Side-chain swaps in a minibinder against Cse2

The target was the CRISPR-associated protein Cse2 from Alphaproteobacteria.

Target sequence: MTTYTDDTEIDDLVASFLSGSLPKAEWTHVAHFAVALWLLRHRPECAEPGIMRSLIRAYNTATGTANTSSSGYHETITIASMRTAKSFLETHPPNTPLLCVLDALMAGPSGRSDWLLTYWNQETLFSPDARSRWVEPDKAALPI

Starting binder sequence: DDDLFARLLRLHQIVTEKYQYLQERRGGGGGGSSSSRRRRRRRRAAAADDADDDDDEELLARMLLIIQAFFRLYLKERRRRRRAQ

Here is the predicted structure of the unmutated complex.
């Protein structure tokens, strides 16, 4: 069960994130997936990694987090997460409340913030290269 | 309708990419190289470029704030309409 209680709270989260006003402490692992699912559900034609990259970079700038090869936006994590969120969302009827999809997603392997270490070695995932660009999994293939 | 929101997302992407590029130019600090005369010329040119980049960064930051305000208004209105159904 996530910290959100209904889809209105997810809408409020997205508004706060897009406007740059969401406090850093609230920009959690769950919040990242909530925003991804929201875009995929409500603006699927715009729900792509490049859009998410720009949104996260702008949020980081607004909240004082530098976007460098060692901090801030992480390209490989973001792309992997968007692909996983998209695949997971597509397994649900289109009228499923987004909170229900998010709760189910967080109850599975993606609920751990370190979930991608199943597919990448730690040295690879946390390298400057992986933060700056897509790097292929080097431990196991992503399930699509 | 999604047209306005999608256009704002594309504009946001363009503005953010330019802003990030300028940030990286300002922070990407090249090493000390060769002769002091060449270094002085390059530093002066870089300083002029930095001043232009600072003006451009300010403009892009203002544009980003405006786009972010439109996102807030758009989503508040969308939420209001959904509650009224």
């Amino acid at each position: 069960m996530t910290t959100y209680t209904d889809d209105t709270e997810i809408d409020d989260l997205v508004a706060s994130f897009l406007s740059g006003s969401l406090p850093k402490a609230e920009w959690t692992h769950v919040a990242h997936f909530a925003v991804a699912l929201w875009l995929l559900r409500h603006r699927p034609e715009c729900a792509e990694p490049g859009i998410m990259r720009s949104l996260i970079r702008a949020y980081n700038t607004a909240t004082g987090t530098a976007n460098t090869s060692s901090s801030g936006y992480h390209e490989t994590i973001t792309i992997a997460s968007m692909r996983t969120a998209k695949s997971f969302l597509e397994t649900h009827p289109p009228n499923t409340p987004l909170l229900c999809v998010l709760d189910a997603l967080m109850a599975g392997p993606s609920g751990r913030s370190d979930w991608l270490l199943t597919y990448w070695n730690q040295e690879t995932l946390f390298s400057p290269d992986a933060r700056s660009r897509w790097v292929e999994p080097d431990k196991a293939a992503l399930p699509i | 309708d999604d047209d306005l929101f999608a256009r704002l997302l594309r504009l946001h992407q363009i503005v953010t990419e330019k802003y990030q590029y300028l940030q990286e130019r300002r922070g990407g600090g090249g090493g000390g190289s060769s002769s002091s005369r060449r270094r002085r010329r390059r530093r002066r040119a870089a300083a002029a470029d930095d001043a232009d980049d600072d003006d451009d960064e300010e403009l892009l930051a203002r544009m980003l704030l405006i786009i972010q305000a439109f996102f807030r208004l758009y989503l508040k209105e969308r939420r209001r309409r959904r509650r009224a159904q």

All structures and effects on binding described here came from computational prediction, not from laboratory measurement.

Trial 1. Introducing p.Arg83Gln into the binder left its predicted affinity for the target about the same. Arg83, late in the binder's second helix, had only grazed target Thr8, and glutamine found no lasting partner. Binder Tyr19 also lost contact with target Thr61, and binder Arg78 its hydrogen bond to target His42, at no evident cost. The starting design remained the running best.

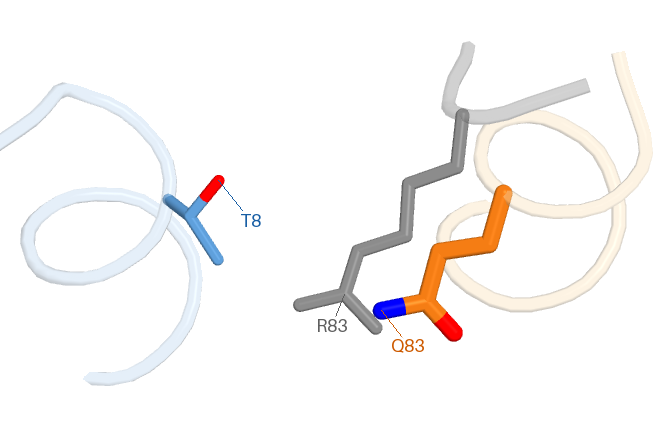
The p.Arg83Gln swap near target Thr8, with the old side chain in gray, the new one in orange and target residues in blue. Here and below, any dashes link polar atoms that lie close in one sampled model; the discussion ignores those that don't recur across predictions.

Trial 2. In the p.Phe5Tyr variant, predicted recognition of the target was poorer than in the running best. Phe5, in the binder's first helix, had rested against target Leu18, Trp38 and Arg43. The variant could not be placed reliably on the target, so its contacts were unknown. The added hydroxyl may have lacked room or a hydrogen-bond partner in this largely nonpolar site. Phe5 was retained.

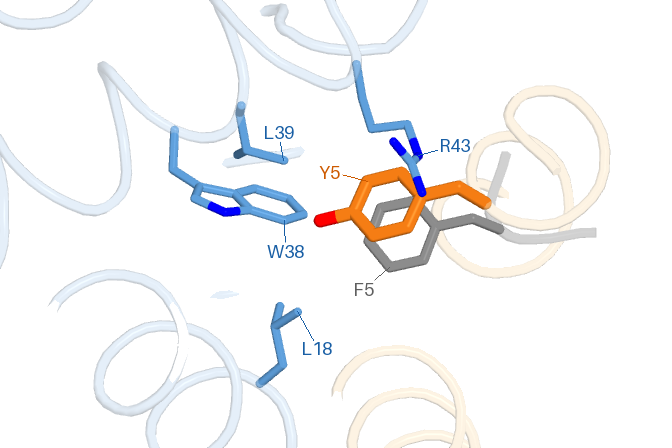
The p.Phe5Tyr variant laid onto the earlier design's pose, with target Leu18, Trp38, Leu39 and Arg43.

Trial 3. Modelling of p.Phe5Trp against the target placed it below the running best. No dependable binding arrangement emerged. Tryptophan kept an aromatic face to offer target Leu18, Trp38 and Arg43, but its larger double ring may have fitted poorly between them. The swap was dropped.

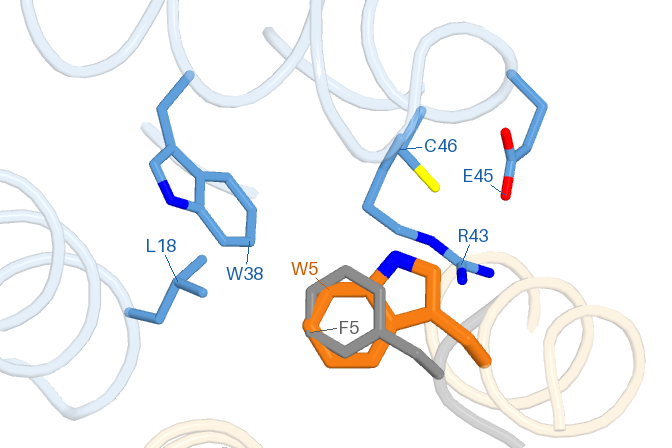
The p.Phe5Trp swap with target Leu18, Trp38, Arg43, Glu45 and Cys46.

Trial 4. In this binder, p.Gln68Asn reduced predicted binding. Gln68, in the binder's second helix, had lain against target Ser19, whereas the variant's position on the target was uncertain. Asparagine carries the same amide on a shorter chain and favors helices less, so lost reach or a less stable helix could have been responsible. Gln68 stayed.

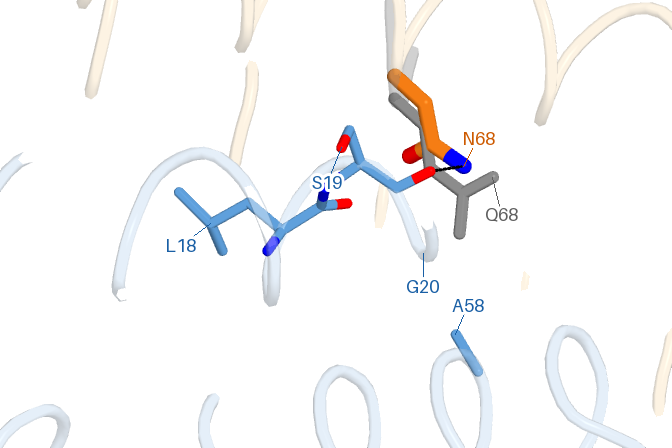
The p.Gln68Asn swap with target Leu18, Ser19, Gly20 and Ala58.

Trial 5. Introducing p.Phe5His into the binder decreased its predicted affinity for the target. The model gave no trustworthy complex. Histidine's ring is smaller and more polar than phenylalanine's, and probably covered target Leu18 and Trp38 less well. The starting design was still the running best.

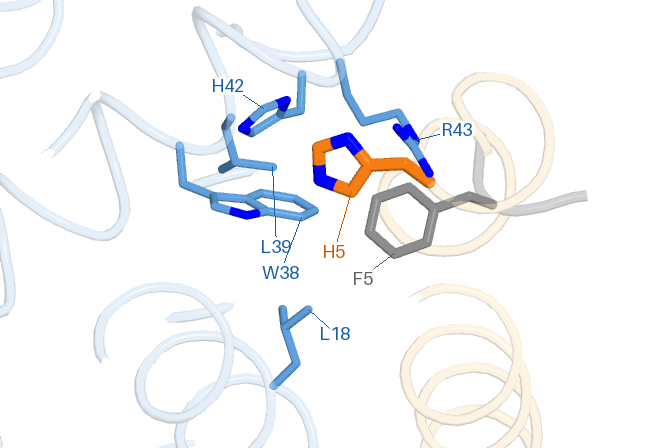
The p.Phe5His variant laid onto the earlier design's pose, with target Leu18, Trp38, Leu39, His42 and Arg43.

Trial 6. In the p.Leu64Gln variant, predicted recognition of the target was greatly improved over the running best. Leu64, in the binder's second helix, had pressed against target Ala58, while glutamine only brushed target Ala58 and Thr61. Binder His12 moved onto target Ala58, giving up its contacts with target Ser54 and Leu55, including the hydrogen bond to the serine. A flexible, polar side chain may have let the helices settle better, although the contacts alone did not explain so large a gain. This variant became the running best.

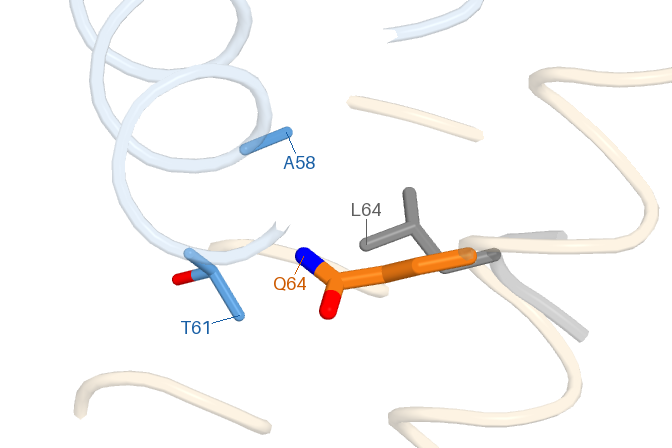
The p.Leu64Gln swap with target Ala58 and Thr61.

Trial 7. Modelling of p.Leu9Trp against the target placed it far below the running best. Leu9, in the binder's first helix, had made nonpolar contact with target Cys46 and Leu55. With tryptophan, no reliable docking was found, which suggested that the site could take a medium aliphatic side chain but not a broad, rigid ring. Leu9 was kept.

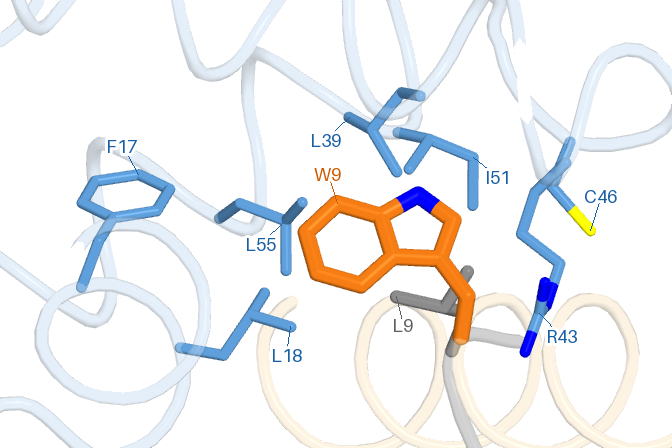
The p.Leu9Trp variant laid onto the earlier design's pose, with target Phe17, Leu18, Leu39, Arg43, Cys46, Ile51 and Leu55.

Trial 8. In this binder, p.Gly27Glu sharply reduced predicted binding. Gly27, which began a glycine run at the end of the binder's first helix, had no consistent contact with the target, and glutamate merely skimmed target Thr68. That marginal contact did not account for the drop. The swap was not carried forward.

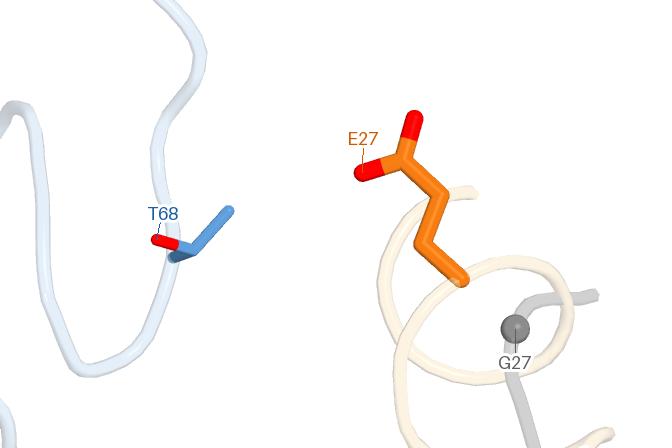
The p.Gly27Glu swap near target Thr68.

Trial 9. Introducing p.Arg72Ala into the binder greatly decreased its predicted affinity for the target. Arg72, in the binder's second helix, had lain along target Ser19 and hydrogen-bonded to target Ser19 and Ser21. Alanine kept only a faint contact with that Ser19, and binder His12 lost its contact with target Ala58. The serine patch appeared to need a long side chain able to donate hydrogen bonds. Arg72 was retained.

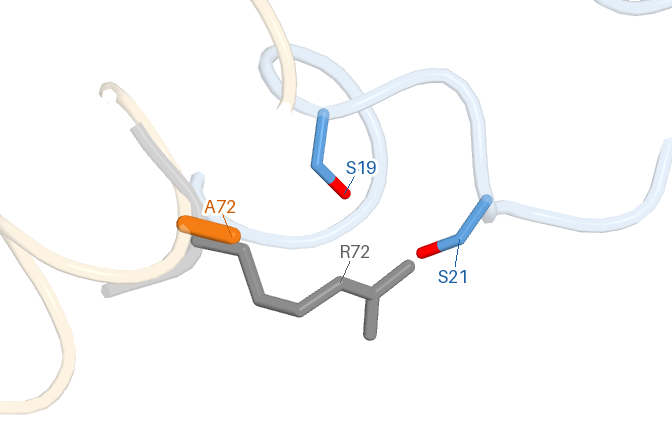
The p.Arg72Ala swap with target Ser19 and Ser21.

Trial 10. In the p.Phe5Leu variant, predicted recognition of the target was much poorer than in the running best. The variant had no well-defined placement. Leucine preserved the nonpolar character but not the flat ring that had met target Leu18, Trp38 and Arg43, so hydrophobicity alone seemed insufficient. The swap was discarded.

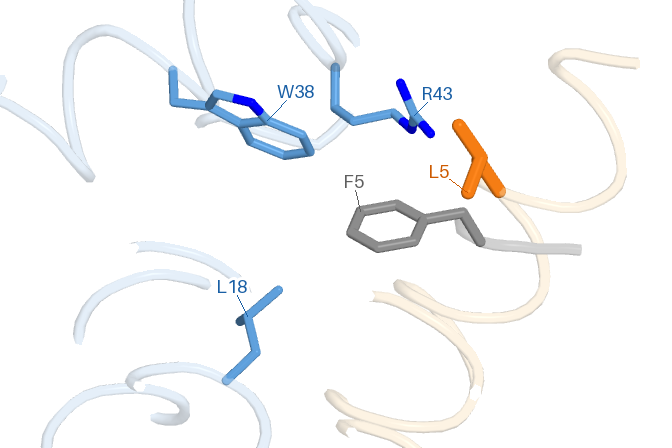
The p.Phe5Leu variant laid onto the earlier design's pose, with target Leu18, Trp38 and Arg43.

Trial 11. Modelling of p.Gln64Gly against the target placed it far below the running best. Glycine lost the light contacts that binder Gln64 had made with target Ala58 and Thr61, and it may also have loosened the second helix. The earlier gain at this position was therefore unlikely to reflect simply the removal of leucine's bulk. Gln64 stayed.

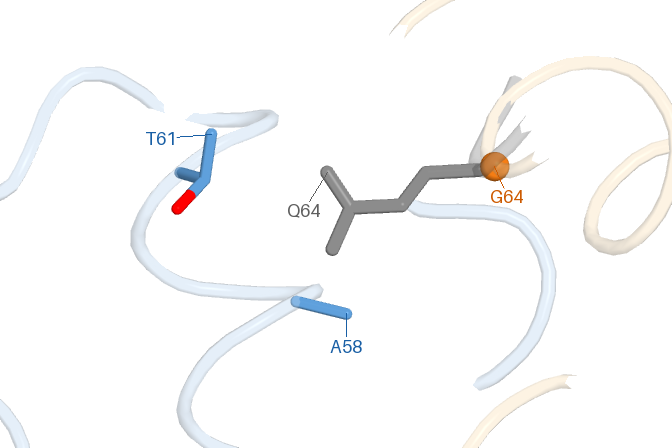
The p.Gln64Gly swap with target Ala58 and Thr61.

Trial 12. In this binder, p.Phe5Asp strongly reduced predicted binding. The model could not settle on a complex. Although target Arg43 offered a nearby positive charge, aspartate removed the ring and would have put a carboxylate beside target Leu18 and Trp38, where shedding water is probably costly. Phe5 was again retained.

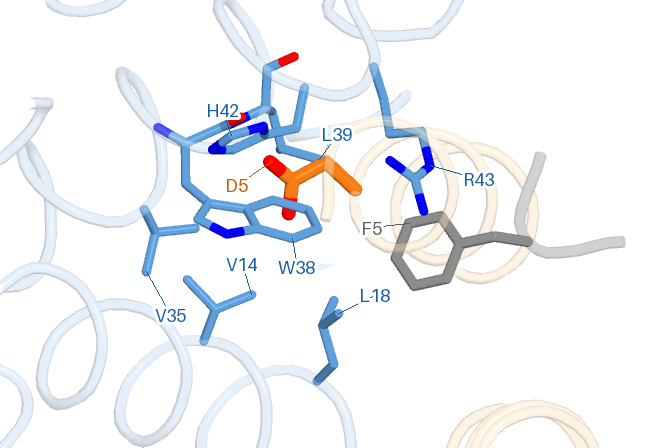
The p.Phe5Asp variant laid onto the earlier design's pose, with target Val14, Leu18, Val35, Trp38, Leu39, His42 and Arg43.

Trial 13. Introducing p.Gln13Leu into the binder greatly decreased its predicted affinity for the target. Gln13, in the binder's first helix, had sat against target Ile51 and Ser54, and the leucine variant could not be positioned with confidence. This partly polar surface may have suited a slender chain with an amide tip better than a branched hydrocarbon. The running best was unchanged.

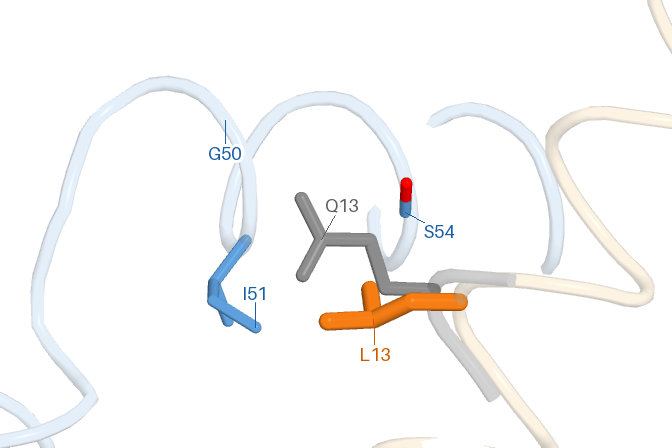
The p.Gln13Leu variant laid onto the earlier design's pose, with target Gly50, Ile51 and Ser54.

Trial 14. In the p.Arg78Met variant, predicted recognition of the target was much poorer than in the running best. Arg78, in the binder's second helix, had made only glancing contact with target Trp38 and His42, yet methionine left the binding arrangement unresolved. Those contacts explained little. The arginine had formed a salt bridge with target Asp11 in the starting design, so the loss of positive charge near that residue may have mattered. Arg78 was kept.

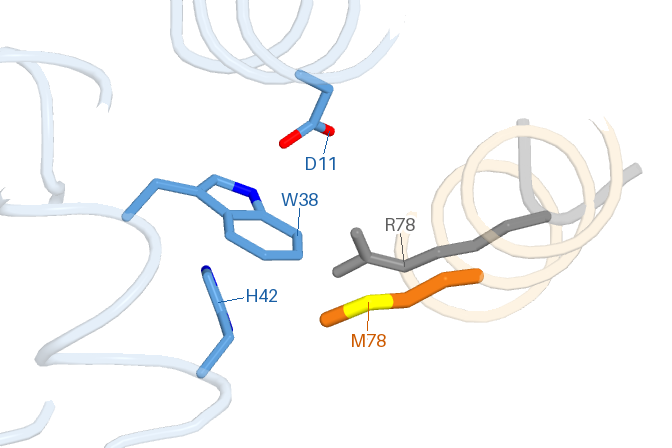
The p.Arg78Met swap with target Asp11, Trp38 and His42.

Trial 15. Modelling of p.Leu75Phe against the target placed it above the running best. Leu75, in the binder's second helix, had contacted target Val14, Ala15 and Trp38. Phenylalanine kept these contacts and also reached target Leu18, so the larger ring probably filled the nonpolar patch more completely. The variant, carrying both Gln64 and Phe75, became the running best.

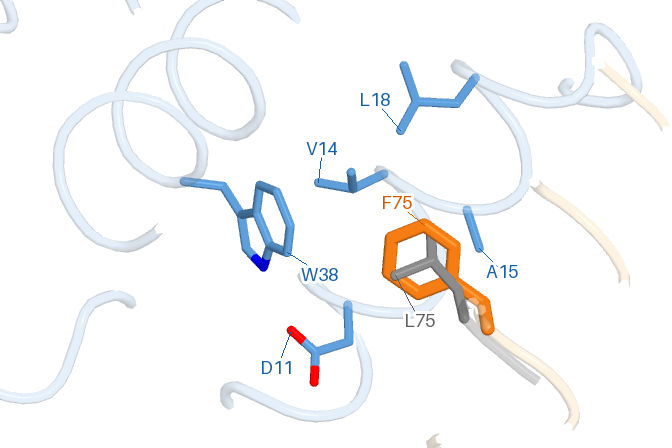
The p.Leu75Phe swap with target Asp11, Val14, Ala15, Leu18 and Trp38.

Trial 16. In this binder, which now carried Phe75, p.Gly27Glu did not appreciably alter predicted binding. Glutamate again just grazed target Thr68 where glycine had no regular partner, and binder Asp2 lost its salt bridge with target Arg43. The contrast with trial 8 suggested that the swap's effect depended on the rest of the binder, though the contacts did not show how. It helped in neither setting, and Gly27 stayed.

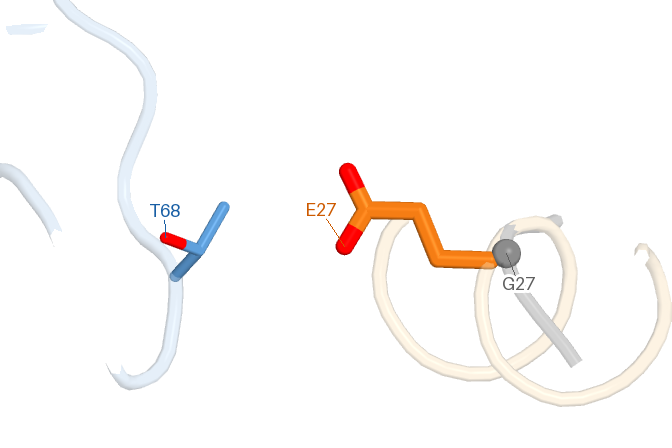
The p.Gly27Glu swap in the Phe75 binder, near target Thr68.

Trial 17. Introducing p.Glu57Met into the binder decreased its predicted affinity for the target. Neither side chain at this position in the binder's second helix held any persistent contact with the target. The interface thus offered no explanation, and an indirect effect on the binder's charge or fold was possible. Glu57 was retained.

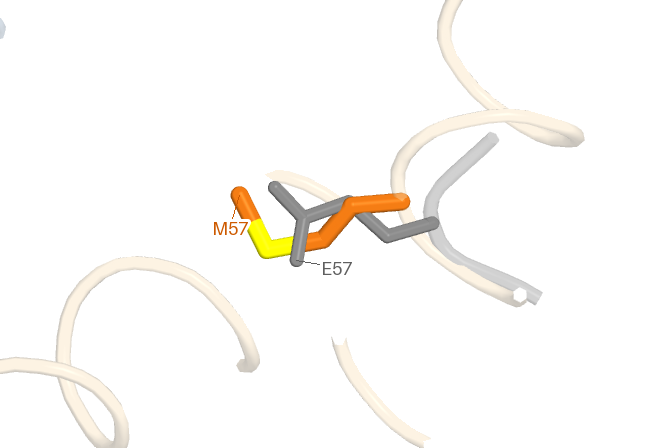
The p.Glu57Met swap, with no target residue close enough to be drawn.

Trial 18. In the p.Gln20Ile variant, predicted recognition of the target was poorer than in the running best. Gln20, in the binder's first helix, had leaned on target Arg57 and hydrogen-bonded to the backbone of target Asn67, in a loop. Isoleucine kept the Arg57 contact but could not form that bond, and binder Thr16 lost contact with target Ser54. Binder Gln13 gained a hydrogen bond to the backbone of target Gly50, while binder Glu17 gained a salt bridge with target Arg53 and a hydrogen bond to target Ser54. These additions apparently did not offset the losses, and the swap was dropped.

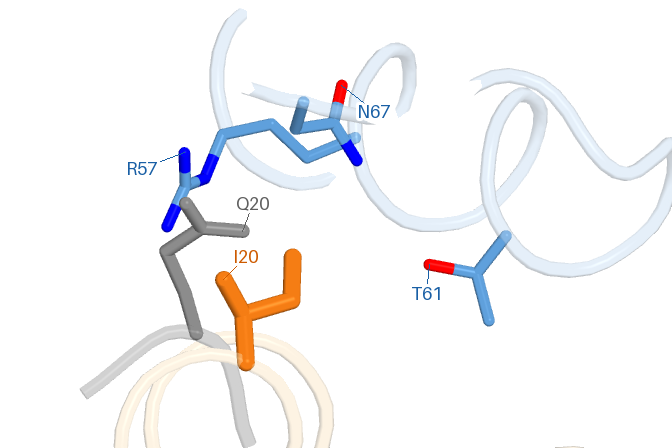
The p.Gln20Ile swap with target Arg57, Thr61 and Asn67.

The best design overall was that of trial 15, which combined p.Leu64Gln and p.Leu75Phe. It was predicted to bind far better than the starting design, with a confidently modelled interface.

Final binder sequence: DDDLFARLLRLHQIVTEKYQYLQERRGGGGGGSSSSRRRRRRRRAAAADDADDDDDEELLARMQLIIQAFFRLYFKERRRRRRAQ

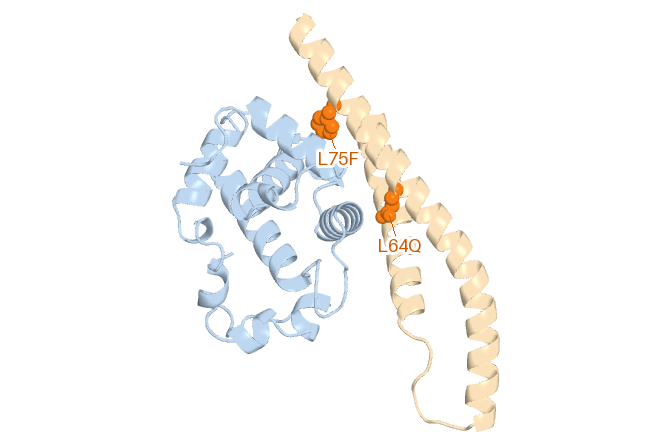
The whole final complex, with the target in pale blue, the binder in pale orange and side chains that differ from the start as orange spheres.

The predictions favored a closely fitted nonpolar core on the target patch around Leu18 and Trp38, covered by binder Phe5, Phe71 and Phe75, with binder Leu9 against target Cys46 and Leu55. Phenylalanine outperformed leucine at binder position 75 and every alternative tried at position 5, whether larger, more polar, aliphatic or charged. Around this core, they favored long polar side chains on the binder: Gln13 at target Ile51 and Ser54, Gln20 reaching the backbone of target Asn67, Gln64 near target Ala58, and Gln68 and Arg72 at target Ser19. In the final model, binder Arg78 and Arg82 paired with target Asp11, and binder Arg79 with target Asp12, although of these arginines only Arg78 was tested. The swaps to avoid, according to the predictions, were replacing binder Phe5, putting tryptophan at position 9, shortening the side chains at 64, 68 or 72, and exchanging the polar or charged residues at 13, 20, 57 or 78 for nonpolar ones.